# Mutating a nanobody against a DUF4160 protein

The target is a bacterial DUF4160 domain-containing protein: MTKIRRGNFVFVAWIGDHSPYHVHVYKDRRQIVKWDLENETAMQGTPTRRILKLIKELQDEGEL

The starting nanobody, numbered sequentially along its chain: EVQLVESGGGLVQPGGSLRLSCAASGFTFDNWHMSWVRQAPGKGLEWVAVIRSDGSSTDYVDSVKGRFTISRDNAKKSLYLQMNSLRAEDTAVYYCARQFGHKHLYPPYARVRGQGTLVTVSS

Co-folded model of the target and the binder:
């Protein structure tokens, strides 16, 4: 489990036994998005373009 | 549908060489860091090597440094592992994988999707 802050968002990455590798996105201590990194689709919530851009940047950097 | 198809394995004598290939489809290959992982008979998965999505950097497990070279061809959507000076302990099924990395944790995370290719190093 990894926790990363970018701007007003916190990204918490998970790998589960039977679930895809995914990230929870928090703003103001509330989960707003759950994003499937393997299939590139929302599991909960709807990411903005900025959230998707930050996810891509974190992946490029090796953080996700 | 993400597909990764490994090939190039076989039986080789110690000191020999093999070149593994991985054909990728169903995703945007150039967006992903890629890795090789291996599983020796009766053992768990061992991360072997990683290459950045643009090919600009690589890293290896210490036991293969200087002997193995990871490379990629983004135009052909292909990943490669050149294995030289092979040893019996390199015997394993080799898998390519998309790499999901934690730069603060080592080894990086990878999820195996293909059937792998068997490398047997024996006299």
């Amino acid at each position: 489990m990894t926790k990363i802050r970018r701007g007003n968002f916190v990204f918490v990455a998970w790998i589960g036994d039977h679930s895809p590798y995914h990230v929870h996105v928090y703003k103001d201590r509330r989960q707003i998005v759950k994003w499937d990194l393997e299939n590139e689709t929302a599991m909960q919530g709807t990411p903005t373009r900025r959230i998707l851009k930050l996810i891509k940047e974190l992946q490029d950097e090796g953080e996700l | 549908e993400v597909q990764l198809v490994e090939s190039g394995g076989g039986l080789v004598q110690p000191g020999g060489s093999l070149r593994l290939s991985c054909a990728a489809s169903g995703f945007t290959f150039d967006n992903w860091h890629m890795s090789w992982v291996r599983q020796a008979p009766g053992k768990g998965l061992e991360w072997v090597a990683v290459i950045r999505s643009d090919g600009s950097s690589t890293d290896y497990v210490d036991s293969v440094k200087g002997r193995f070279t990871i490379s990629r061809d983004n135009a052909k959507k292909s990943l490669y592992l050149q294995m030289n000076s092979l040893r019996a302990e390199d015997t394993a099924v080799y898998y390519c994988a998309r790499q999901f990395g934690h730069k603060h944790l080592y080894p990086p995370y990878a999820r195996v999707r293909g059937q792998g290719t068997l490398v047997t190093v024996s006299s």

All structures and binding effects described here are computed predictions, not measurements.

Trial 1. What does R111I do to the starting design, our first parent? In the binder's CDR3 loop, R111 rests against target E38 and forms a salt bridge with it. Result: Predicted affinity is about the same, so the parent stays. Isoleucine only grazes E38, and binder H104 loses its hydrogen bond to target E63, suggesting that neither the bridge nor that bond is essential.

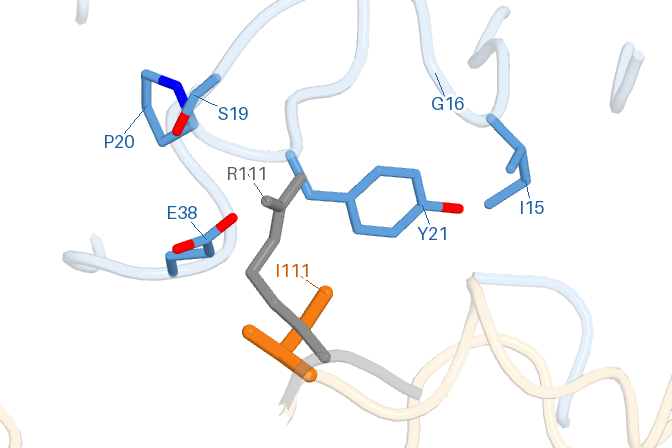
R111I near target Y21 and E38, with the old side chain gray, the new one orange and target residues blue. Throughout, dashed lines are the polar contacts of just the one model drawn; the text counts only contacts that most of the models share.

Trial 2. How does F100N fare? This CDR3 phenylalanine nestles against target Y21, L37 and E38. Result: The mutation is strongly disfavored by the calculation. The binder can no longer be placed reliably, probably because a small polar amide cannot replace the ring's broad nonpolar surface.

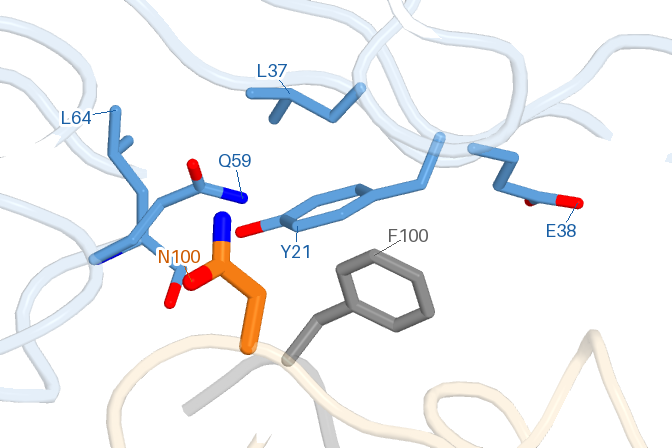
F100N, laid onto the parent's pose, near target Y21, L37 and E38.

Trial 3. What happens when W32S and H104G come together? W32 in CDR1 touches target E40, while H104 in CDR3 contacts and hydrogen-bonds to target E63. Result: Predicted binding hardly changes, and neither mutation is kept. Both positions lose steady contact, and binder H33 loses its bond to the target D60 backbone. New interactions may compensate: binder T28 hydrogen-bonds to E40, and binder R98 gains a salt bridge to E40 and a bond to the target L37 backbone.

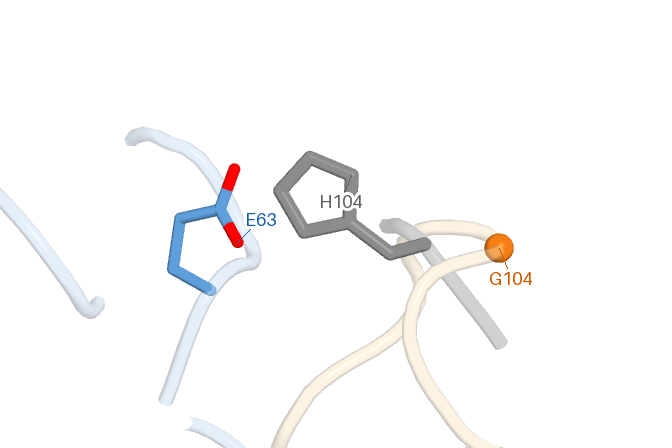
H104G beside target E63.

Trial 4. What about W32V, which puts a small branched side chain where the binder's tryptophan meets target E40? Result: The calculation is indifferent, and the parent stays. Valine makes no lasting contact, but binder T28 gains hydrogen bonds to E40, which may offset the loss.

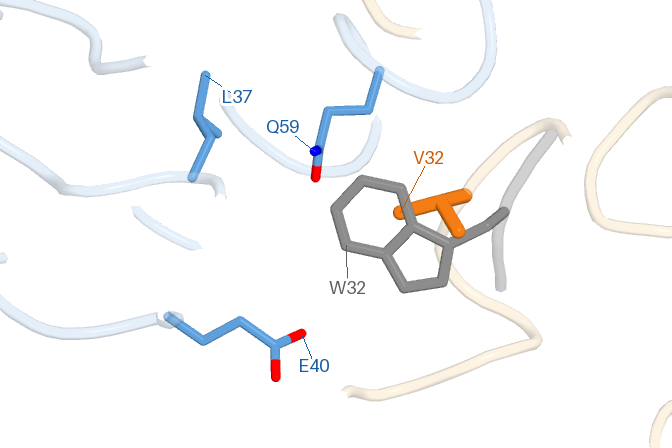
W32V near target L37, E40 and Q59.

Trial 5. How does W32K do, swapping the same ring against target E40 for a positive charge? Result: Predicted affinity holds level, so lysine is not adopted. It forms a salt bridge with E40, and binder Y109 and V112 gain contacts, but binder H33 lets go of target D60 and binder H104 loses its bond to target E63. Gains and losses may cancel.

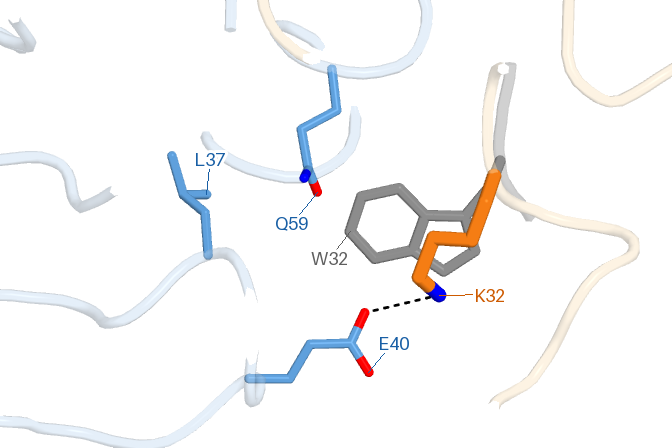
W32K near target L37, E40 and Q59.

Trial 6. What is the effect of H102G? This CDR3 histidine hydrogen-bonds to target G62, backbone to backbone. Result: The variant is predicted to bind worse. Its position on the target becomes uncertain. Glycine could make the same bond, so the cost may come from a floppier loop or the loss of the side chain's support.

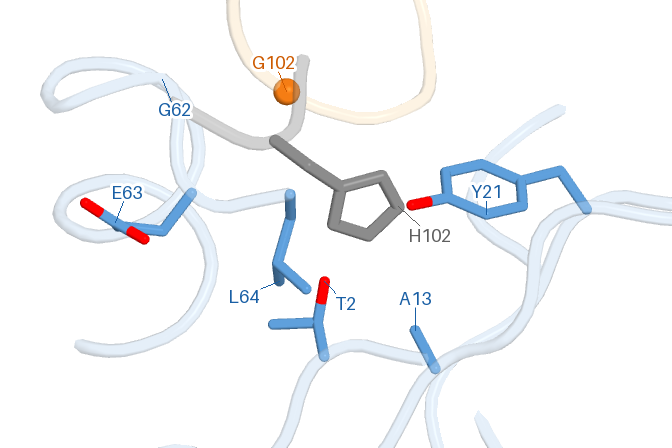
H102G near target G62, E63 and L64.

Trial 7. What does Y109H change? The CDR3 tyrosine leans on target I15. Result: Predicted binding is much as before, and the parent stays. Histidine instead touches target D17 and hydrogen-bonds to the target G16 backbone, apparently an even trade.

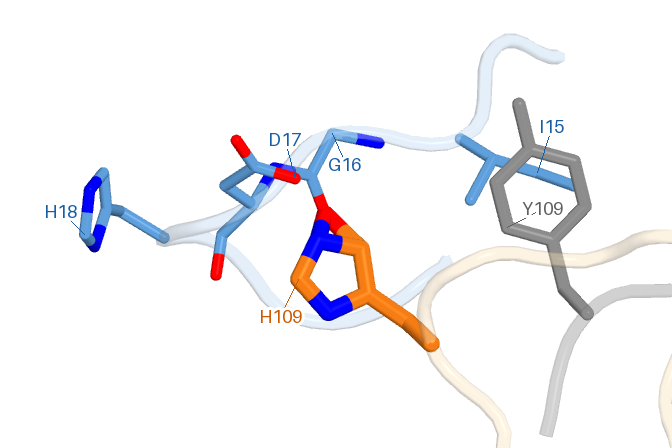
Y109H near target I15, G16 and D17, with the parent laid onto the new pose.

Trial 8. How does R98Y fare? In CDR3, R98 hydrogen-bonds to the backbone of target E38. Result: Predicted affinity falls. No dependable arrangement of the complex emerges, but a rigid ring plausibly cannot reproduce arginine's reach and hydrogen-bond geometry.

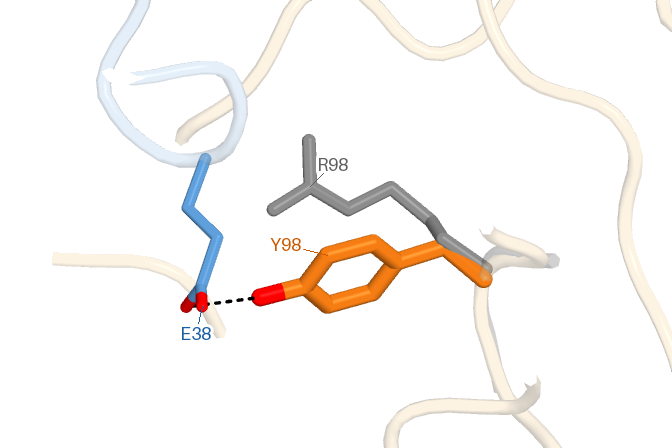
R98Y beside target E38.

Trial 9. What comes of pairing W32Y with F100L? Binder W32 touches target E40, and binder F100 covers target Y21, L37 and E38. Result: The pair is predicted to bind far worse. The modelled complex is too uncertain to read. Since position 32 has tolerated other changes, loss of the F100 ring is the likelier cause, though this trial cannot separate the two.

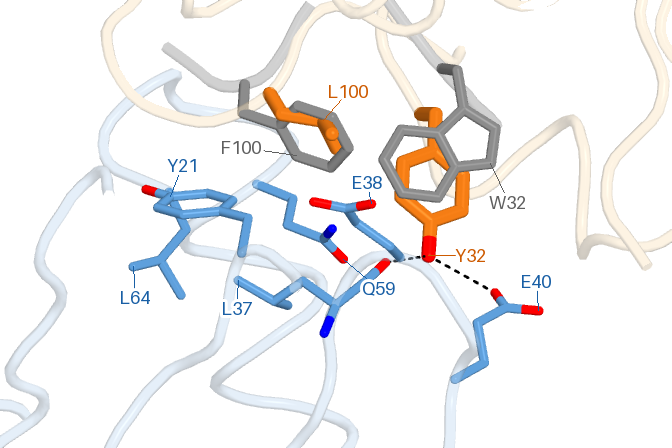
F100L and W32Y near target Y21, L37, E38 and E40.

Trial 10. What about H33T with F100V? H33 in CDR1 rests on target D60 and hydrogen-bonds to the backbone of target Q59 and D60, while binder F100 meets target Y21, L37 and E38. Result: The calculation disfavors the combination. It finds no convincing binding position. Both side chains shrink, so lost packing is plausible, but neither mutation can be blamed alone.

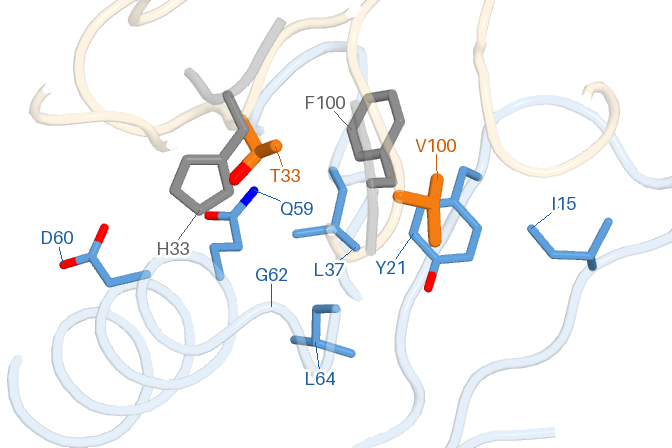
F100V and H33T near target Y21, L37, Q59 and D60.

Trial 11. What does W32S do on its own, removing the binder ring that lies against target E40? Result: Predicted affinity is essentially unchanged, and the parent stays. Serine makes no consistent contact and nothing new forms elsewhere, suggesting that the tryptophan contributes little in this parent.

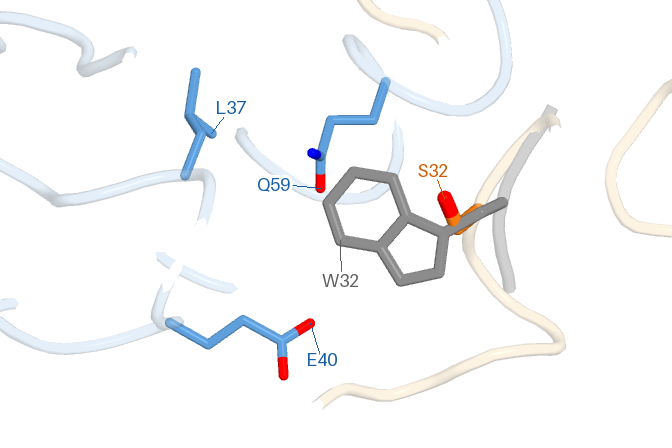
W32S near target L37, E40 and Q59.

Trial 12. How do H33Y and Y109H fare together? Binder H33 touches target D60 and bonds to the target backbone at Q59 and D60, while binder Y109 touches target I15. Result: Predicted affinity rises sharply, and this becomes the parent. Y33 keeps the D60 backbone bond and spreads across target D60 and G62, while H109 has no stable contact. Binder T28 and S53 gain hydrogen bonds to target E40 and D60, respectively, as binder W32 leaves E40 and binder F100 leaves target L37. Y109H alone is neutral in trial 7, which points to the larger ring at 33, though the mutations may cooperate.

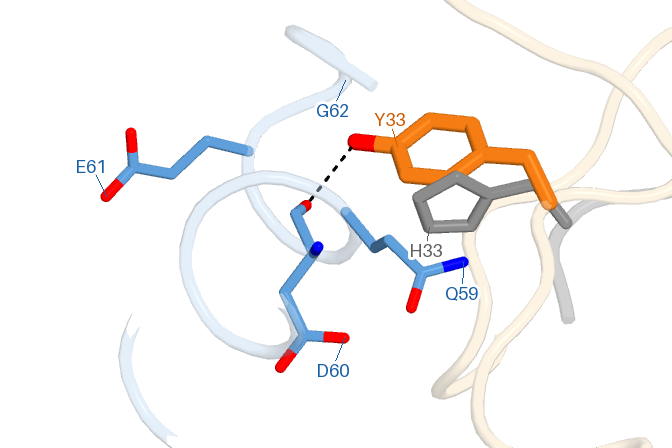
H33Y near target Q59, D60, E61 and G62.

Trial 13. What follows from S53T? This CDR2 serine hydrogen-bonds to target D60. Result: The mutation is favored by the calculation and carried forward. Threonine keeps the bond and also presses against D60, probably thanks to its extra methyl group. Binder R52 now rests on D60 too, and the backbones of binder D30 and N31 bond to target K56 and Q59, respectively.

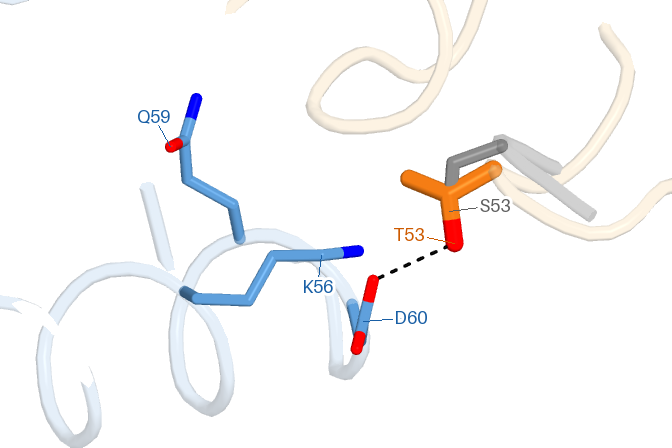
S53T near target K56, Q59 and D60.

Trial 14. What does W32Y do in this parent, where binder W32 lies against target Y21 and L37? Result: The variant is predicted to bind better and becomes the parent. Tyrosine contacts target E40 and hydrogen-bonds to both E40 and the L37 backbone, while binder F100 regains its contact with L37. A ring tipped with a hydroxyl seems to combine packing and polar bonding in a way that serine, valine and lysine do not, although those trials use an earlier parent.

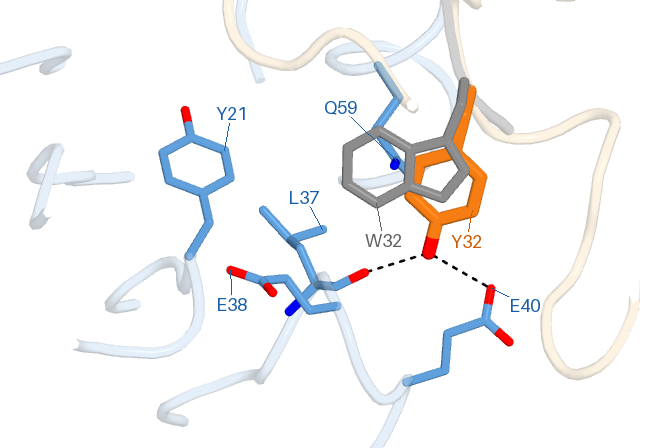
W32Y near target Y21, L37 and E40.

Trial 15. How does R98I fare? Binder R98 now lies along target E38 as well as bonding to its backbone. Result: Predicted affinity falls steeply. Isoleucine makes no sustained contact, and binder D30 loses its bond to target K56, although binder K103 gains one to the target E61 backbone. A short nonpolar side chain seems poorly suited to this acidic patch.

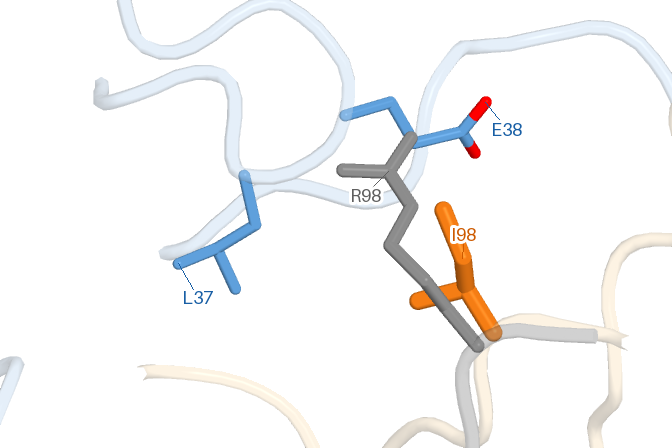
R98I near target L37 and E38.

Trial 16. And R98H, which offers a polar ring in place of the binder arginine that touches target E38 and bonds to its backbone? Result: The calculation strongly disfavors it. Histidine only brushes E38, and binder R52, H104 and Y106 lose packing against target D60, T2 and Y21, respectively. Shorter and mostly uncharged, histidine probably lacks both the reach and the electrostatic pull of arginine.

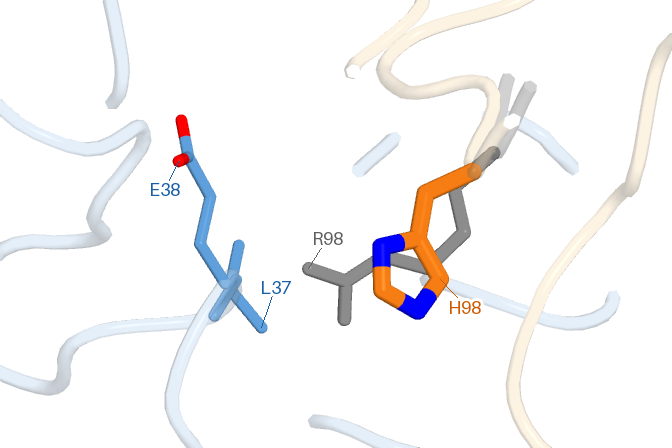
R98H near target L37 and E38.

Trial 17. What is the effect of N31S? This CDR1 asparagine touches target K56, and its backbone hydrogen-bonds to target Q59. Result: Predicted binding is about equal, so the parent stays. Serine preserves both interactions, suggesting that the amide is dispensable.

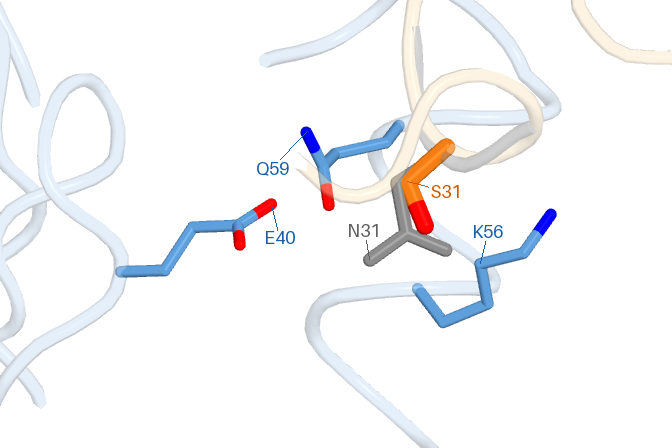
N31S near target E40, K56 and Q59.

The best design overall comes from trial 14 and carries W32Y, H33Y, S53T and Y109H. It is predicted to bind far better than the start, with a confidently modelled interface.

Its sequence: EVQLVESGGGLVQPGGSLRLSCAASGFTFDNYYMSWVRQAPGKGLEWVAVIRTDGSSTDYVDSVKGRFTISRDNAKKSLYLQMNSLRAEDTAVYYCARQFGHKHLYPPHARVRGQGTLVTVSS

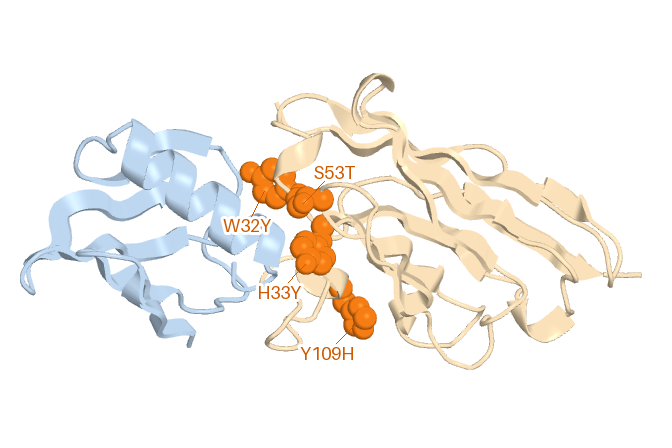
The final complex, with the target pale blue, the binder pale orange and side chains that differ from the start as orange spheres.

What does this target want from a binder? Around target Y21, L37 and E38, the predictions favor phenylalanine at binder position 100 for broad packing and arginine at 98 to reach the E38 backbone. Binder residues 101 to 103 pair their backbone with target G62 and L64, and histidine is favored over glycine at 102.

In CDR1 and CDR2, the predictions favor side chains that both pack and hydrogen-bond: tyrosine at 32 for target L37 and E40, threonine at 53 for target D60, and probably tyrosine at 33 for target D60 to G62. Binder positions 31, 104, 109 and 111 appear more forgiving of the substitutions tried.

The calculations argue against shrinking binder F100, replacing R98 or putting glycine at 102. They also give little reason to rely on charge pairing alone: although the site is acidic, adding a salt bridge at binder position 32 or removing one at 111 leaves predicted affinity about where it was.